Target, the epsilon chain of a Clostridium ATP synthase: MNKFKLIVTTPERVLISGEVSRVLCKNAVGEFEILAGHQPYLTATVPTVTRIDDENGESKYLFTSTGLMKVQNNEVTFCVNSAEWPEEIDEARAMNAKQRAEERLKNKTDELDEKRAKLALARAMSRLKLKEM

Starting binder, a nanobody: QVQLQESGGGLVQPGGSLRLSCAASGTITLSPLHGWYRQAPGKERELVASIFFVPITAYAESVEGRFTISRDNVKNTLYLQMNSLKPEDTAMYYCRDFELDSWGQGTQVTVSS

Here is the predicted structure of the unmutated complex.
């Protein structure tokens, strides 16, 4: 199985550092996929459930927030504001965050508040989706 | 509601250098993820440099080794140092706050002999 090195980090920790076979993630345009030998690529990412197939071909899923992904020389560096494995997610907290974000969108006061609320909603919804997978 | 303003563009000879600045104001200045995009005539916007919580940076292959992004959190200012400029670097350059999806107005860089 063709492999590449993946490093996934937040400011606090390294979540992944090793060889994998696939990364499926999302940016502003939509979902995208990285396989071994992928051409150079630099993109900002949006909150999503990121899929990673390890070197044995098994799929793992984690929440990743807004971040930056660089692909070059068969290596992928993925830096995110926050990332969580399914067992690290507090579902009740994520549901409360979703409800707060929905209320902010109903009561938005300007464009900045709307953008912040949409990001908070995307984070909460992605966390909840991961818990139900 | 854009609170980002680029400056420092201009006309420069091939091989020359420019330093772009992006002034940010308000509470969004502490966002850890910012970047510089460029758009050449007839082309789509391209992310060329990004900075993620100090000191992690990333660059497009076409500018790596020549461009350096940095941030001054006290001044709320993002910089792009551009060295060894080439005619293909000619573009309108924009800064962006990725958390708020906010853009500046752009500053023109023209590299011609």

The site spans target strands carrying L42, A44, L68, K70 and C79, loops carrying P11, T66 and N81, and a helical stretch including L112, K115 and R116. Numbering is sequential along each chain, not by an antibody scheme. Structures and outcomes are computed, not measured, with each edit's effect inferred from a model's assessment of the interface. Each trial is compared with the parent sequence, the best design so far.

## Trial 1

Binder E99, in CDR3, hydrogen-bonds to target N81. What does E99I do?

The calculation disfavors it and finds no reliable pose. Isoleucine's side chain cannot hydrogen-bond, so losing the link to N81 is a likely cause.

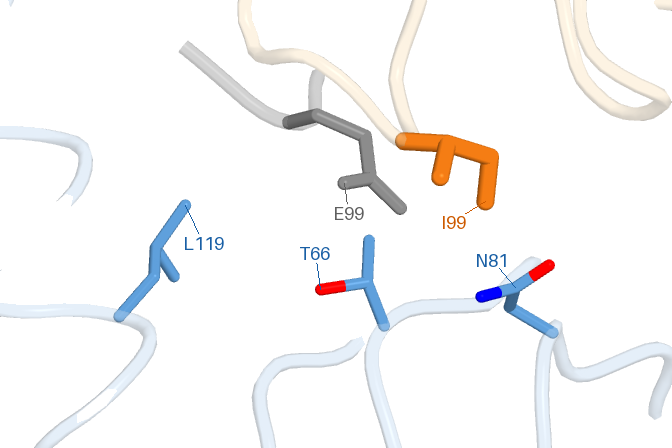
E99I near target T66, N81 and L119, with the old side chain gray, the new one orange and target residues blue. Each close-up shows one of several predicted models, with close polar atoms joined by dashes; some don't hold up in repeat predictions, and the text doesn't count them.

## Trial 2

Binder P32 (CDR1) grazes target N81, S50 (CDR2) rests on target L68, and L100 (CDR3) meets target L112 and R116. How does P32L/S50R/L100E fare?

It brings a large predicted loss, and the model cannot place the binder with confidence. Adding charges beside two target leucines may be costly, though no edit is isolated.

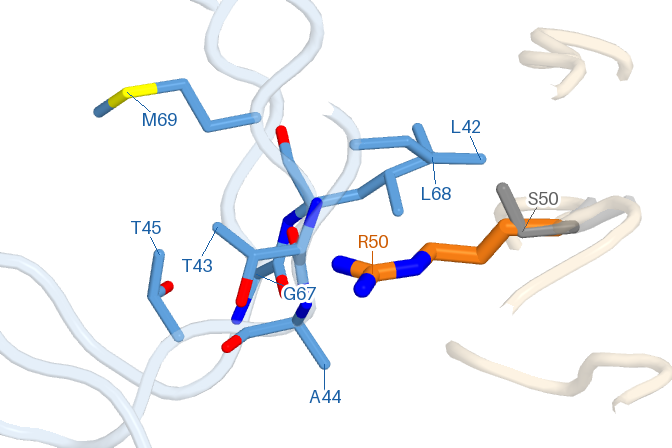
S50R, laid onto the parent's pose, near target L42, A44, G67 and L68.

## Trial 3

In CDR3, binder F98 lies against target A44, next to E99 and its bond to target N81. What follows from F98M/E99M?

The variant ranks lower, with an uncertain pose. Methionine is a poor hydrogen-bond partner, so the change at 99 may again be responsible.

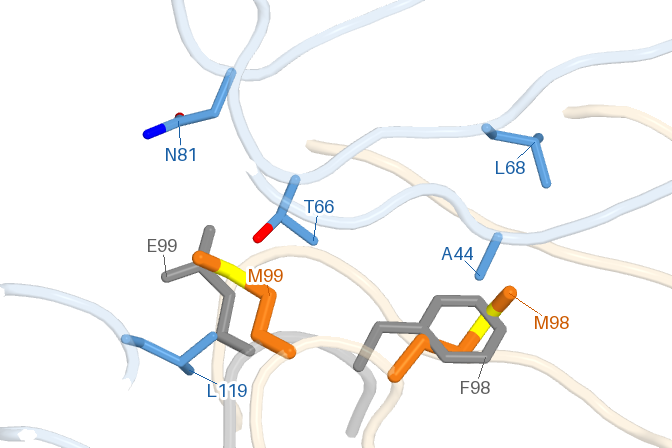
F98M/E99M near target A44, T66, L68 and N81.

## Trial 4

Binder A58, in CDR2, touches target K70. What is the effect of A58L?

The modelled interface improves, and the edit joins the parent sequence. Leucine reaches target L42, L68 and T77 as well as K70, probably filling a largely nonpolar space that alanine leaves open. Contacts also shift elsewhere, with binder F98 now meeting target L68.

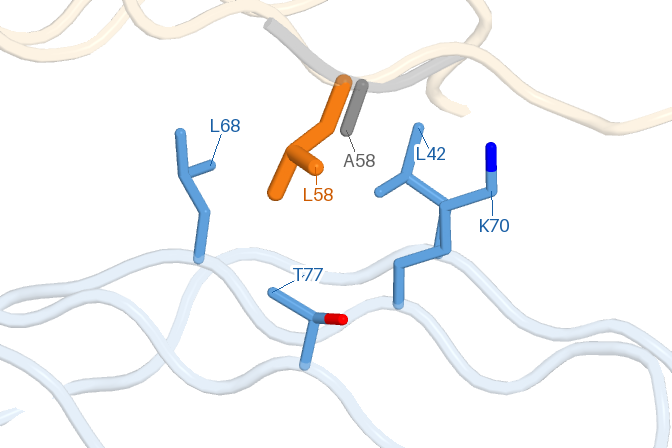
A58L among target L42, L68, K70 and T77.

## Trial 5

Binder T29 (CDR1) has no lasting target contact, while F98 sits on target A44 and L68. How does T29W/F98W compare?

It ranks far lower. W29 finds no partner, W98 keeps A44 but loses L68, and binder D101 loses its backbone hydrogen bond to target K115. The larger ring at 98 may displace CDR3, although T29W could contribute.

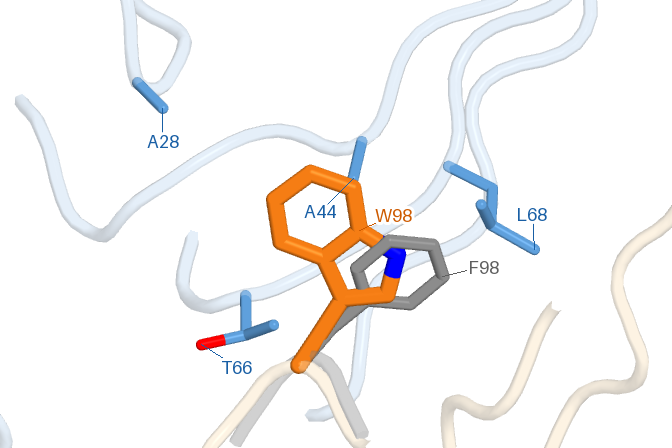
F98W near target A28, A44, T66 and L68.

## Trial 6

In CDR1, binder P32 now makes no consistent contact, and L33 covers target T66, G67 and L68. What comes of P32N/L33V?

The pair gives a large predicted gain and is carried forward. N32 has no regular partner, and V33 retains only L68, so the contacts do not explain the result. The loop may adopt a more suitable shape.

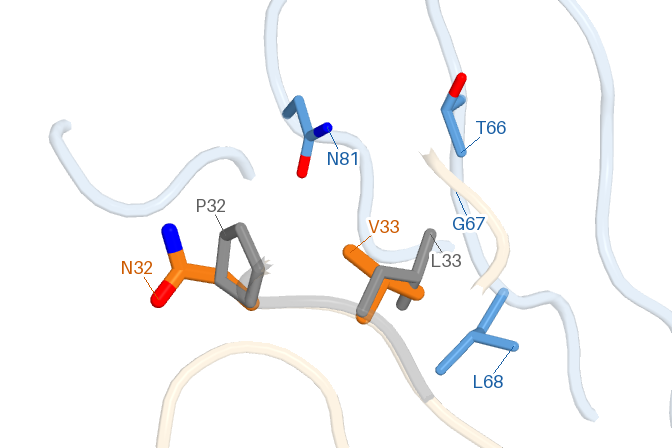
P32N/L33V near target T66, G67, L68 and N81.

## Trial 7

Binder L58 contacts target L42, L68 and K70, F98 contacts target A44 and L68, and D101 (CDR3) bonds through its backbone to target K115. What does L58F/F98Y/D101E do?

The modelled interface deteriorates sharply. Yet these contacts all persist, and F58 adds target T77 and C79. Crowding by larger side chains is possible, but the contacts reveal no cause.

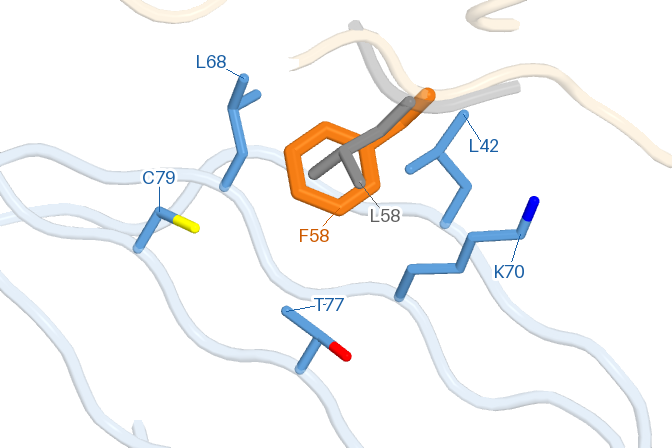
L58F among target L42, L68, K70, T77 and C79.

## Trial 8

In CDR2, binder F52 lies on target P11, C79, V80 and N81, and I56 brushes target C79. F98 still meets target A44 and L68. How does F52L/I56K/F98I rank?

It ranks higher and becomes the parent sequence. L52 gives up only N81, K56 settles against C79, and I98 keeps A44. Elsewhere, binder V54 picks up target P11 as F53 leaves it. Aliphatic side chains may fit more easily than the rings, though the three edits share the credit.

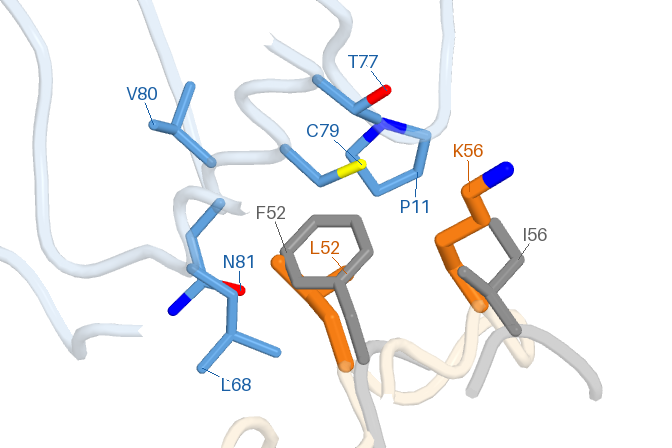
F52L/I56K near target P11, C79, V80 and N81.

## Trial 9

Binder E99 touches target T66 and L119 while bonding to N81, and L100 rests on target L112. What happens with E99T/L100V?

The variant is predicted to bind much more weakly. V100 holds L112, but T99 only skims its neighbors. Threonine is polar but probably too short to replace glutamate's bond to N81.

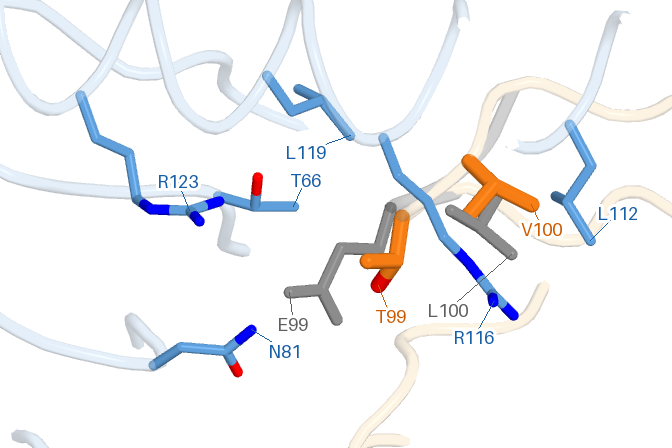
E99T/L100V near target T66, N81, L112 and L119.

## Trial 10

Binder V54, in CDR2, leans on target P11. What is the effect of V54E?

The ranking is essentially unchanged, and the parent sequence stays. E54 makes no lasting contact, suggesting that valine's contact with P11 is dispensable.

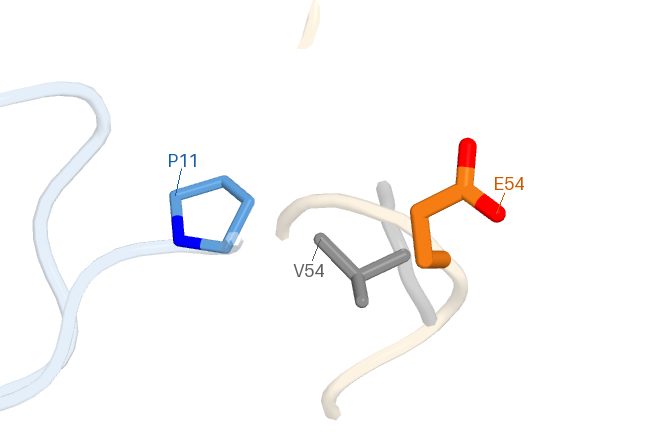
V54E near target P11.

## Trial 11

Binder D101 has a backbone bond to target K115, which its CDR3 neighbor S102 lightly touches. How does D101R/S102G fare?

The calculation strongly disfavors it. R101 loses the bond, and G102 falls out of contact. Arginine may be repelled by K115, and glycine may loosen the loop.

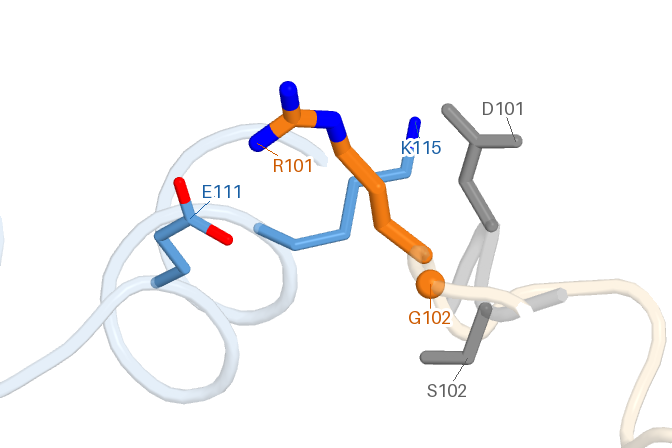
D101R/S102G near target E111 and K115.

## Trial 12

The backbones of binder Y59 (CDR2) and D101 bond to target K70 and K115 respectively, and L100 touches target L112. What follows from Y59E/L100F/D101P?

A large predicted loss follows. E59 preserves its bond and F100 adds target R116, but P101 loses the bond to K115. Proline's constrained backbone is a plausible cause, though it is not tested alone.

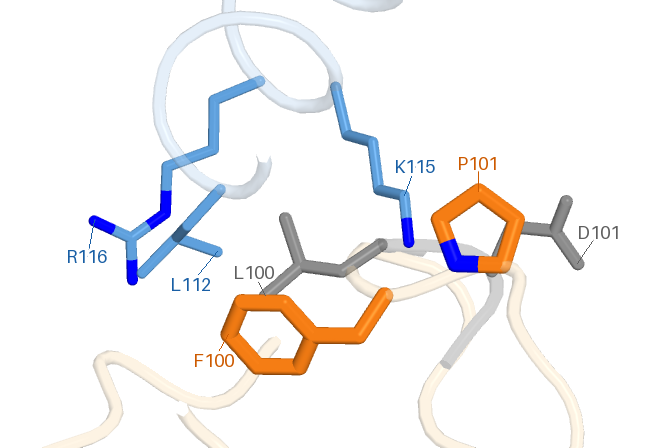
L100F/D101P near target L112, K115 and R116.

## Trial 13

Binder L52 meets target P11, C79 and V80, while L58 meets target L42, L68, K70 and T77. How does L52I/L58W compare?

It ranks far lower. I52 trades P11 for L68, and W58 adds C79. As with phenylalanine in trial 7, a ring at 58 may be too bulky despite its wider reach, but both come with other edits.

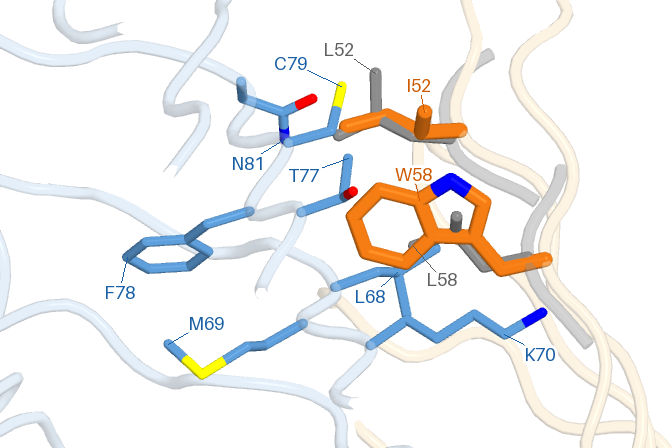
L52I/L58W near target L68, K70, T77 and C79.

## Trial 14

Binder S102 makes only glancing contact with target K115. What does S102F do?

The calculation shows no clear preference, so the edit is not kept. F102 lies against target E111, L112 and K115, and binder D101 forms a salt bridge with K115, while binder L52 loses target P11. These changes may offset one another.

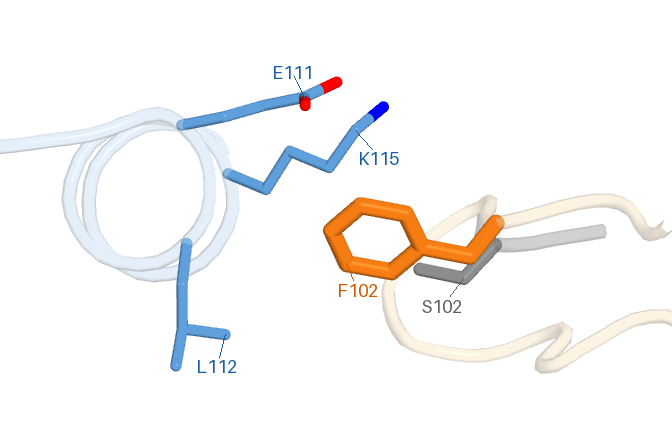
S102F near target E111, L112 and K115.

## Trial 15

Neither binder H34 (CDR1) nor F53 (CDR2) stays in contact with the target. What comes of H34V/F53G?

The pair is favored by the calculation and carried forward. Neither new residue engages the target, but hydrogen bonds appear from binder N32 to target N81, and from binder S102 and the L100 backbone to target K115. The effect is presumably indirect, with smaller side chains letting the loops settle differently.

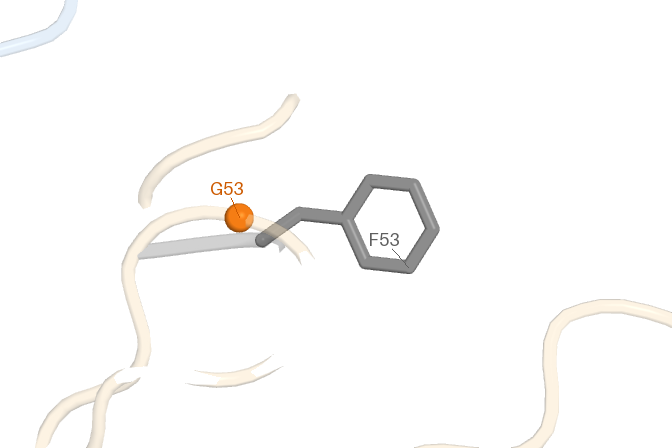
F53G, with no target residue close enough to be drawn.

## Trial 16

Binder I28 (CDR1) rests on target L112, and E99 touches target T66 and bonds to N81. How does I28D/E99L fare?

The modelled interface deteriorates greatly. D28 trades L112 for a salt bridge with target R116, while L99 keeps T66 but loses N81. The hydrogen bonds gained in trial 15 also vanish. Removing E99 is again a likely cause, though I28D may add to it.

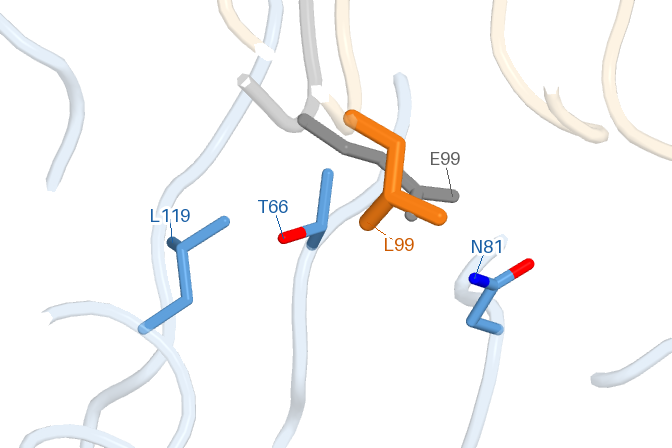
E99L near target T66, N81 and L119.

## The resulting design

The best design carries P32N/L33V/H34V/F52L/F53G/I56K/A58L/F98I. It ranks far higher than the start, and its interface is predicted with confidence.

Final sequence: QVQLQESGGGLVQPGGSLRLSCAASGTITLSNVVGWYRQAPGKERELVASILGVPKTLYAESVEGRFTISRDNVKNTLYLQMNSLKPEDTAMYYCRDIELDSWGQGTQVTVSS

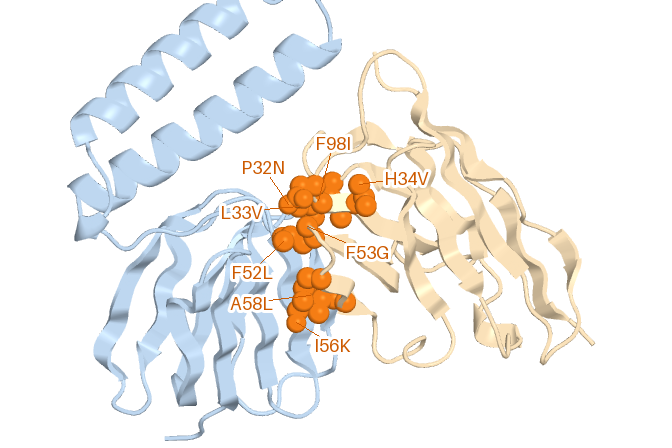
The final complex, with the target pale blue, the binder pale orange and side chains that differ from the start as orange spheres.

## What this target wants

On the target's strands, the predictions favor medium-sized aliphatic side chains. The clearest case is binder L58 against target L42, L68 and K70. Binder V33 on target T66 and L68, L52 on target P11, C79 and V80, and I98 on target A44 fit the pattern, though each arrives with other edits. The binder framework, never edited, supplies L47 against target L42 and T43 and a salt bridge from E64 to target K70.

Polar contacts appear to secure CDR3. The predictions favor glutamate at binder 99, bonded to target N81, since every variant replacing it ranks lower. They also favor keeping binder L100 against target L112 and D101 beside target K115, although the evidence comes from combined edits. Binder positions 54 and 102 tolerate the replacements tried, and smaller residues at 34 and 53 are favored as a pair.

The calculation disfavors variants with aromatic rings at binder 58, rings larger than phenylalanine at 98, added charges at 50 and 100 together, or arginine or proline at 101. Extra contacts alone do not ensure a predicted gain on this target.